# Designing a minibinder against Cryptosporidium Med11

The target is Cryptosporidium Med11, subunit 11 of the Mediator complex that helps regulate transcription by RNA polymerase II. The starting binder, a 93-residue protein with four helices, lies along a helical surface running from the target's F12 to K71. This site mixes hydrophobic side chains such as L20, L24, L27 and L63 with the tyrosines Y52 and Y53 and charged residues such as D25, R28 and E46.

Every structure and binding effect described here is a computational prediction, not a measurement.

Target sequence: MDSSTLKESKEFMDTTQNLLISILDELRETVDIISQVDSRKHKELEGHIIRYYKNVSELSNILNSKIDNMKDNMEFNVNATVKGLMLENRLRFEAITKSDSQVKADLCISDCEIIE

Starting binder: MDKKVSKELQARIDEVLDLLEEADEDEDTEALAYFIGDFADALGDFANGPTESSMISLQEALEGVHEVLAAYLDDDDDDAEEIVRAFRRAARA

In silico complex, binder last:
């Protein structure tokens, strides 16, 4: 294990936590102005909403990158297993299809066999 | 996640919900409370460990909030519209 992986994980959590705090602070100010119905604060309201969106957009980018990273790691470790499961499922469906062809008769079973 | 940070986030959520409860009930405040409740649930899951599901749920809740807030932006403000478009693009990725 290298320290760069631990550093990246800590940076992810720190950045995410700071963004969440900022998002909620902007949301609180937004709701406070909306609930008071003070039209003189319209520019202030827009500023809070714009910063909310900017922070959420940044958070989404970070979270989506993390999700992609997690999927890449799973694909590397799982790729052979997934191929085996896909083959097993295909063989299972083929066996069911051949068995039903021999038994025949029930039309709803025939319809189910068409799906794969 | 640090318990101290988790409590700070929950306290901020409670403040927003309290403000919404004190505000006059309308479609906007009810929708905000609903999506902020979803956000609180997703944040709880995220605090236990950042799973794909919890991270998607966080984004979906915040997207719901943005749909309500977009009505409060001036249509003439090109910068605001670009930010909202960028957010929707990121949320769908």
């Amino acid at each position: 294990m290298d320290s760069s992986t631990l550093k990246e994980s800590k940076e992810f959590m720190d950045t995410t936590q700071n963004l969440l705090i900022s998002i909620l602070d902007e949301l609180r100010e937004t709701v406070d102005i909306i609930s008071q119905v003070d039209s003189r604060k319209h520019k202030e309201l827009e500023g809070h909403i714009i910063r909310y969106y900017k922070n959420v957009s940044e958070l989404s980018n970070i979270l989506n990158s993390k999700i992609d990273n997690m999927k890449d790691n799973m694909e590397f470790n799982v790729n052979a297993t997934v191929k085996g499961l896909m083959l097993e499922n295909r063989l299972r469906f083929e066996a069911i299809t051949k068995s039903d062809s021999q038994v025949k008769a029930d039309l709803c079973i025939s319809d189910c066999e068409i799906i794969e | 996640m640090d318990k101290k940070v988790s409590k700070e986030l929950q306290a901020r959520i409670d403040e927003v919900l309290d403000l919404l409860e004190e505000a006059d009930e309308d479609e906007d405040t009810e929708a905000l409370a609903y999506f902020i409740g979803d956000f609180a649930d997703a944040l709880g899951d995220f605090a236990n460990g950042p799973t794909e599901s919890s991270m998607i749920s966080l984004q979906e809740a915040l997207e719901g909030v943005h749909e309500v807030l977009a009505a409060y932006l001036d249509d003439d403000d090109d910068d605001a519209e670009e930010i909202v478009r960028a957010f929707r693009r990121a949320a769908r990725a």

Each round makes one or more swaps in the binder and compares the result with the current lead, initially the starting design.

## Around the target's M13, L20 and L63

Round 1 tries F39K, and the predicted outcome is a large loss of affinity. In helix 2 of the binder, F39 rests against the target's L20 and L24. Lysine finds no lasting partner, and the binder shifts position. A charged side chain is probably a poor substitute for an aromatic ring on this leucine surface, and the swap is dropped.

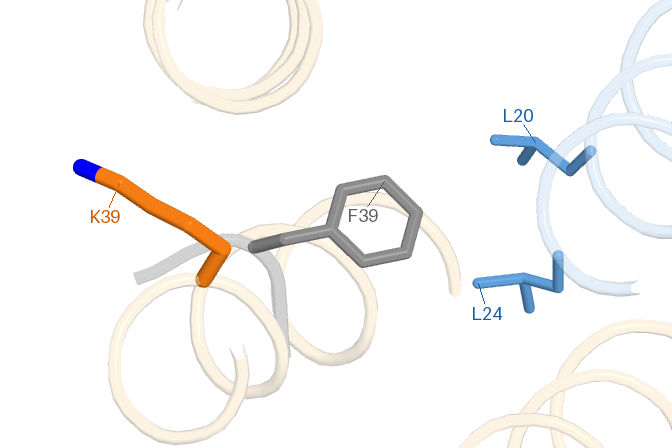
F39K beside the target's L20 and L24, with the old side chain in gray, the new one in orange and target residues in blue. Each close-up shows one of several predicted models, with close polar atoms joined by dashes; only those that persist from model to model count as bonds in the text.

In round 2, grafting M55Y onto the current lead greatly loosens its predicted grip. M55, in helix 3, meets the target's L63, K66 and I67. Tyrosine keeps these and reaches the target's F12 and M70, but the binder's F46 and P50 lose F12. The stiff ring may displace its neighbors where flexible methionine fits among them, so M55 stays.

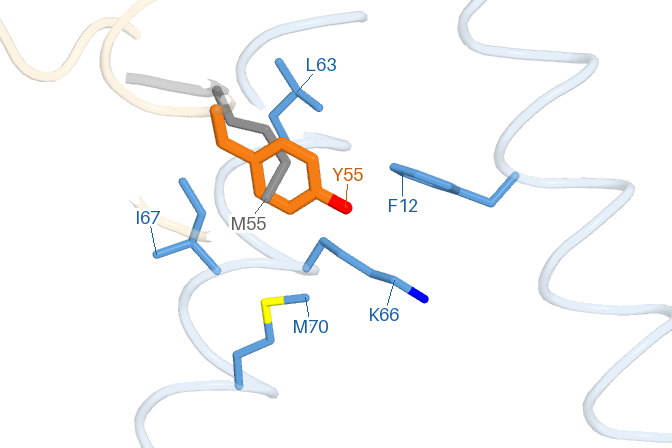
M55Y with the target's F12, L63, K66, I67 and M70.

From the modelling in round 3, it seems that the M1F/L58V/D77N variant binds far less strongly than the current lead. F1 covers the target's M13 and Q17 as methionine does, and position 58 in helix 3 still only grazes the target. N77 removes a loop charge near the target's like-charged E46, which would ordinarily help. The binder's I36 loses the target's L27, but no single swap can be blamed, and none is kept.

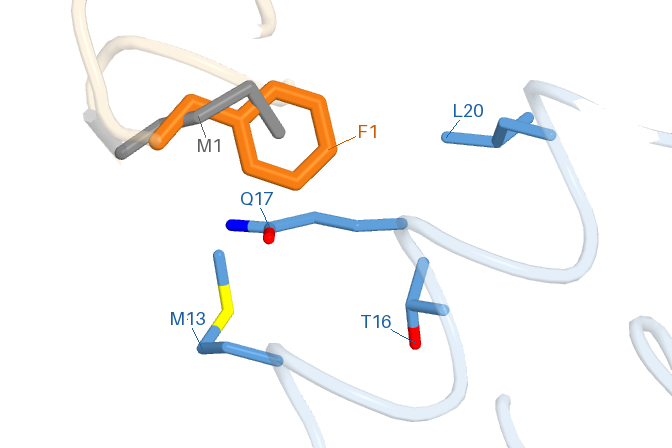
M1F with the target's M13, T16, Q17 and L20.

## Helix 1 and the edge of helix 4

Round 4 evaluates E8A, which is predicted to bind about as strongly as the current lead. Glutamate and alanine alike only brush the target's I21, suggesting that the acid at this helix 1 position contributes little. The lead keeps E8.

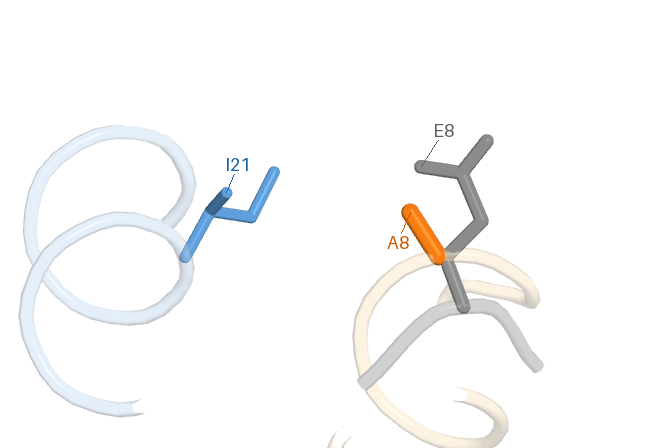
E8A near the target's I21.

By the model's reckoning, the A86R variant of round 5 is a stronger binder, and it becomes the current lead. A86, in helix 4, grazes the target's S57, while arginine has no steady partner. Elsewhere, the binder's Q59 gains a hydrogen bond to the target's S60, and its L58 and V65 settle against the target's L63 and L27, though several contacts with the target's Y53 disappear. Any benefit appears indirect, and the contacts do not clearly explain it.

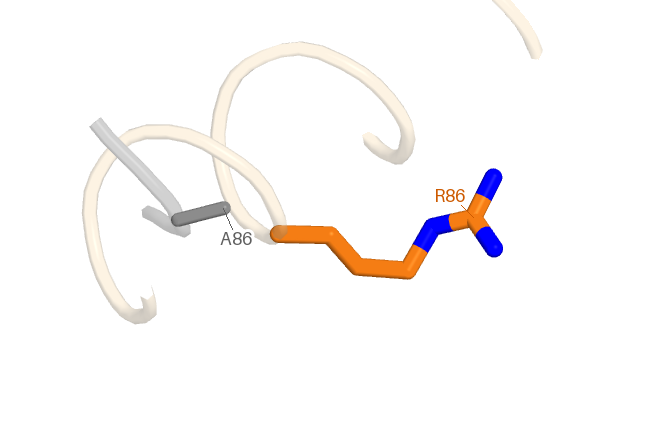
A86R, with no target residue close enough to draw.

Under E15D, in round 6, predicted affinity hardly moves. E15 in helix 1 lies against the target's R28, and the shorter aspartate loses that contact. The binder's L19 picks up R28 instead, which may compensate. The swap is not kept.

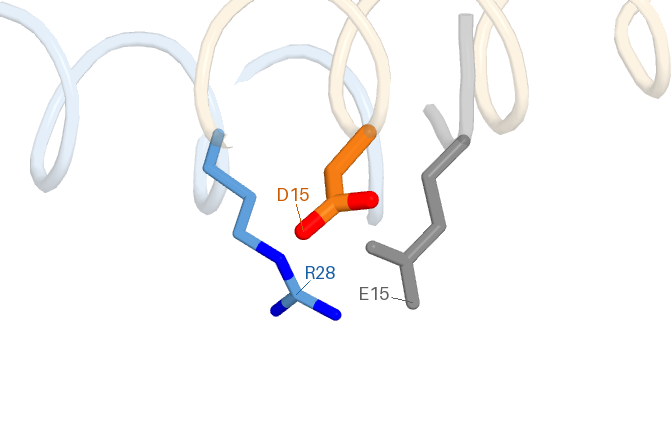
E15D beside the target's R28.

For L19I in round 7, the predicted outcome is essentially no change in affinity. Near the end of helix 1, leucine touches the target's D32, and isoleucine adds the target's V31. The extra hydrophobic contact brings no evident benefit, so L19 stays.

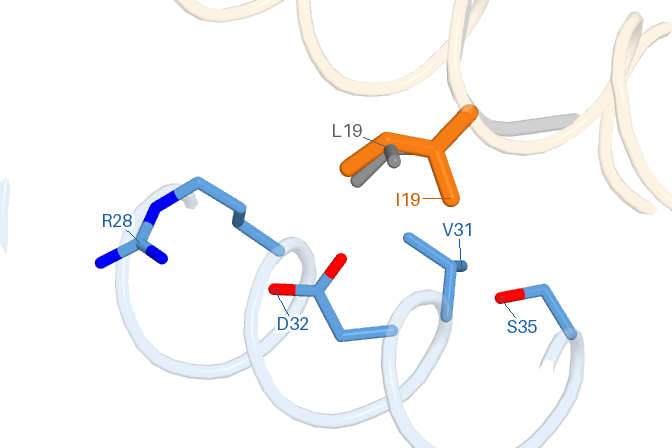
L19I with the target's R28, V31, D32 and S35.

In round 8, putting L9Q into the current lead loosens its modelled grip. L9 in helix 1 nestles among the target's L20, I21 and L24, of which glutamine retains only L24. The binder's M1 and V5 also come away from the target's Q17. A polar amide probably covers this greasy patch poorly, and the swap is discarded.

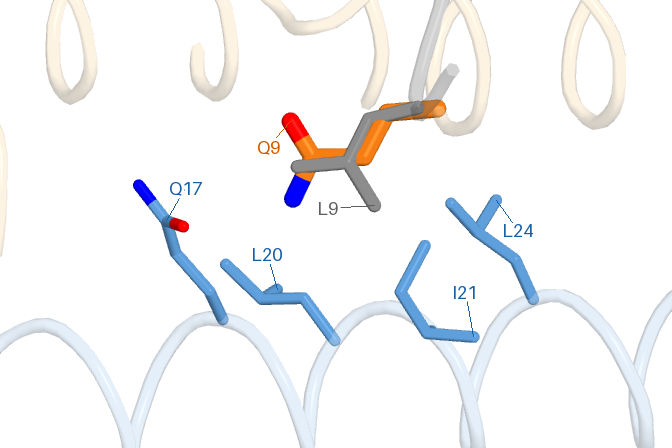
L9Q with the target's Q17, L20, I21 and L24.

## Helix 3 and the target's tyrosines

The V65I variant of round 9 seems, in the prediction, to bind about as strongly as the current lead. Either side chain at this helix 3 position contacts the target's L27 and Y52. The added methyl group fits without finding a new partner, and V65 remains.

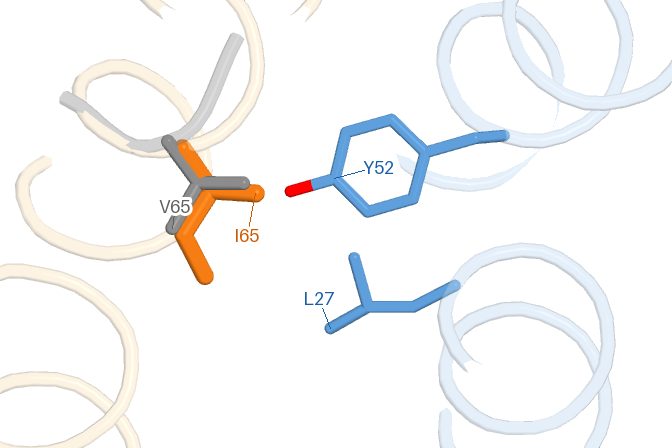
V65I with the target's L27 and Y52, the old binder laid onto the new pose.

Round 10 evaluates L69K, which is computed to bind far more weakly than the current lead. L69 in helix 3 sits against the target's T30, I49 and Y52. Lysine only skims I49 and Y52, and the binder shifts, losing contacts as far away as its M1 and L9. This largely nonpolar spot probably cannot accommodate a charge, so leucine stays.

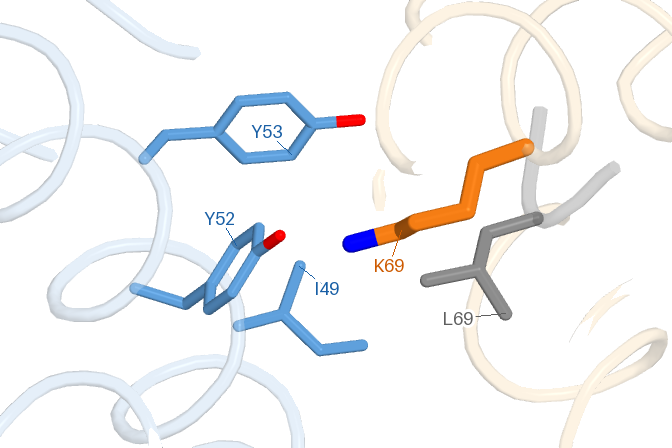
L69K with the target's I49, Y52 and Y53, the old binder laid onto the new pose.

In round 11, the model rates L32I/H66Y/F87Y a stronger binder, and all three swaps enter the current lead. Position 32 in helix 2 gives up a faint contact with the target's V31. H66 in helix 3 meets the target's Y52 and Y53, whereas Y66 spans I49, Y53, N89 and F93. In helix 4, position 87 moves from the target's Y53 to L107.

The pose changes, and the binder's E60, L73 and I83 reach the target's V82, I96 and V103, respectively. Engaging this C-terminal region plausibly explains the gain, though no swap can be credited alone.

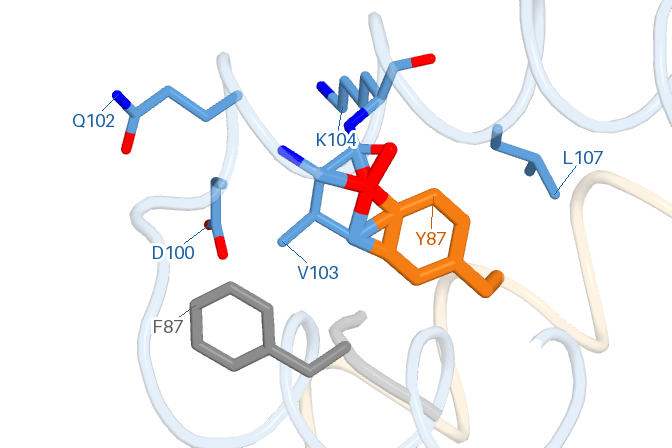
F87Y with the target's D100, Q102, V103, K104 and L107, the old binder laid onto the new pose.

## Along helices 1, 3 and 4

Under L9Q, tried on the new lead in round 12, predicted affinity falls. Leucine here contacts the target's L20 and I21, and glutamine trades both for L24. As in round 8, losing hydrophobic cover on that pair is the likely cost, and L9 stays.

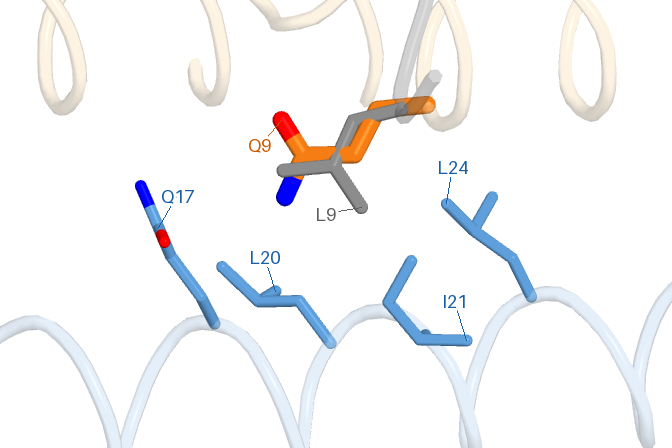
L9Q in the round 11 design, with the target's Q17, L20, I21 and L24.

For R92A in round 13, the prediction is little change in affinity. Neither side chain at this end of helix 4 holds a lasting contact with the target, which probably explains the indifference. The lead keeps R92.

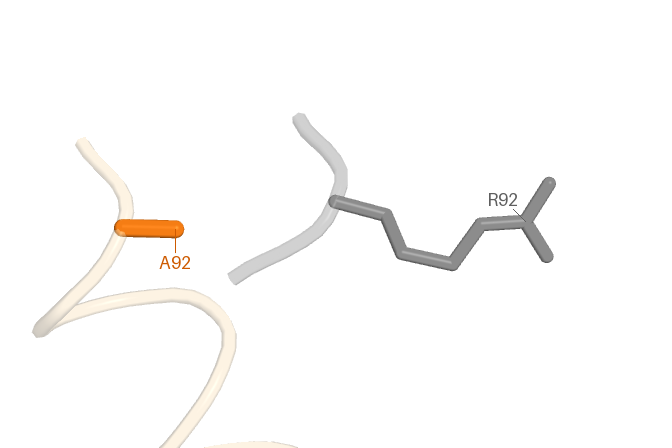
R92A, the old binder laid onto the new pose, with no target residue close enough to draw.

Grafting V65I onto the current lead in round 14 leaves its predicted grip about the same. Isoleucine again meets the target's L27 and Y52, just as valine does. Gains elsewhere, including the binder's L62 against the target's Y52, make no clear difference, and the swap is set aside.

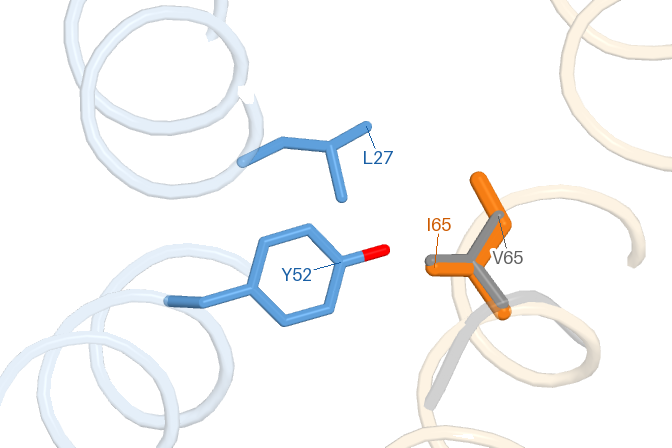
V65I in the round 11 design, with the target's L27 and Y52.

## The end of helix 1 and its loop

In round 15, it seems from the model that D24P binds about as strongly as the current lead. Neither aspartate nor proline in this binder loop engages the target steadily. The pose nevertheless shifts, and helix 3 loses contacts with the target's V82 and M86. The contacts do not explain why this costs so little, and D24 is retained.

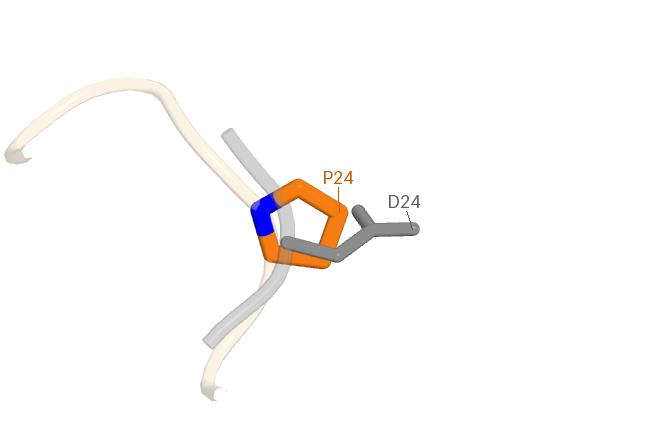
D24P, the old binder laid onto the new pose, with no target residue close enough to draw.

Round 16 evaluates L19I again, and its predicted binding roughly matches the current lead's. Isoleucine keeps the target's D32 and exchanges R28 for V31. Either hydrophobic shape appears acceptable here, and the swap is not adopted.

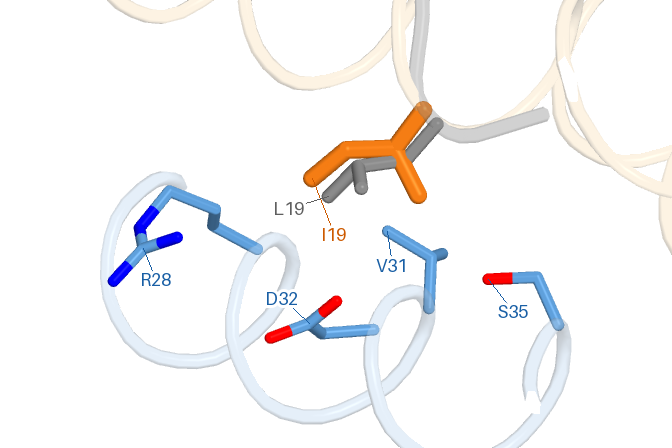
L19I in the round 11 design, with the target's R28, V31, D32 and S35.

By the model's reckoning, the V16I variant of round 17 is about as good a binder as the current lead. V16 in helix 1 contacts the target's L27 and R28. Isoleucine also reaches the target's L24, but the binder's I13 loses that residue, so the changes may cancel. V16 stays.

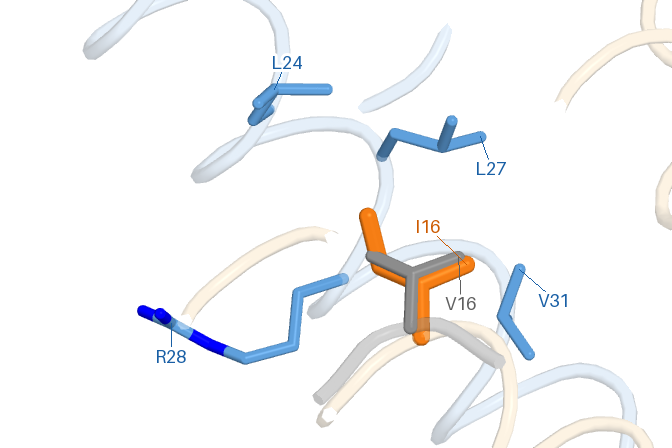
V16I with the target's L24, L27, R28 and V31.

## The whole interface

The best design is the round 11 lead, carrying L32I/H66Y/A86R/F87Y. It is predicted to bind far more strongly than the starting design, and its interface is modelled with confidence.

Final binder: MDKKVSKELQARIDEVLDLLEEADEDEDTEAIAYFIGDFADALGDFANGPTESSMISLQEALEGVYEVLAAYLDDDDDDAEEIVRRYRRAARA

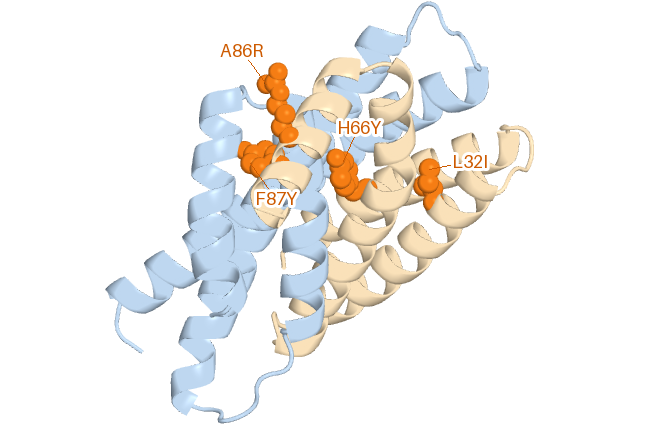
The final complex, with the target in pale blue, the binder in pale orange and side chains that differ from the start as orange spheres.

## What the target wants

The predictions favor hydrophobic binder side chains on the target's nonpolar patches: L9 on L20 and I21, F39 on L20 and L24, and L69 on T30, I49 and Y52. Against the target's L63, K66 and I67, they prefer the binder's flexible M55 to tyrosine.

They also favor a design that reaches the target's C-terminal region. In the final model, the binder's Y66 lies between the target's Y53 and F93, its Y87 rests on L107, and its R86 now forms a salt bridge with D100. The binder's R12 and E15 pair with the target's D25 and R28, and its Q59 hydrogen-bonds to the target's S60 and N64. The separate worth of these contacts is not established.

Binder positions 16, 19 and 65 accept isoleucine without predicted gain, and positions 8, 15, 24 and 92 tolerate the swaps tried. The changes the predictions argue against are lysine at 39 or 69, glutamine at 9, tyrosine at 55 and the M1F/L58V/D77N combination.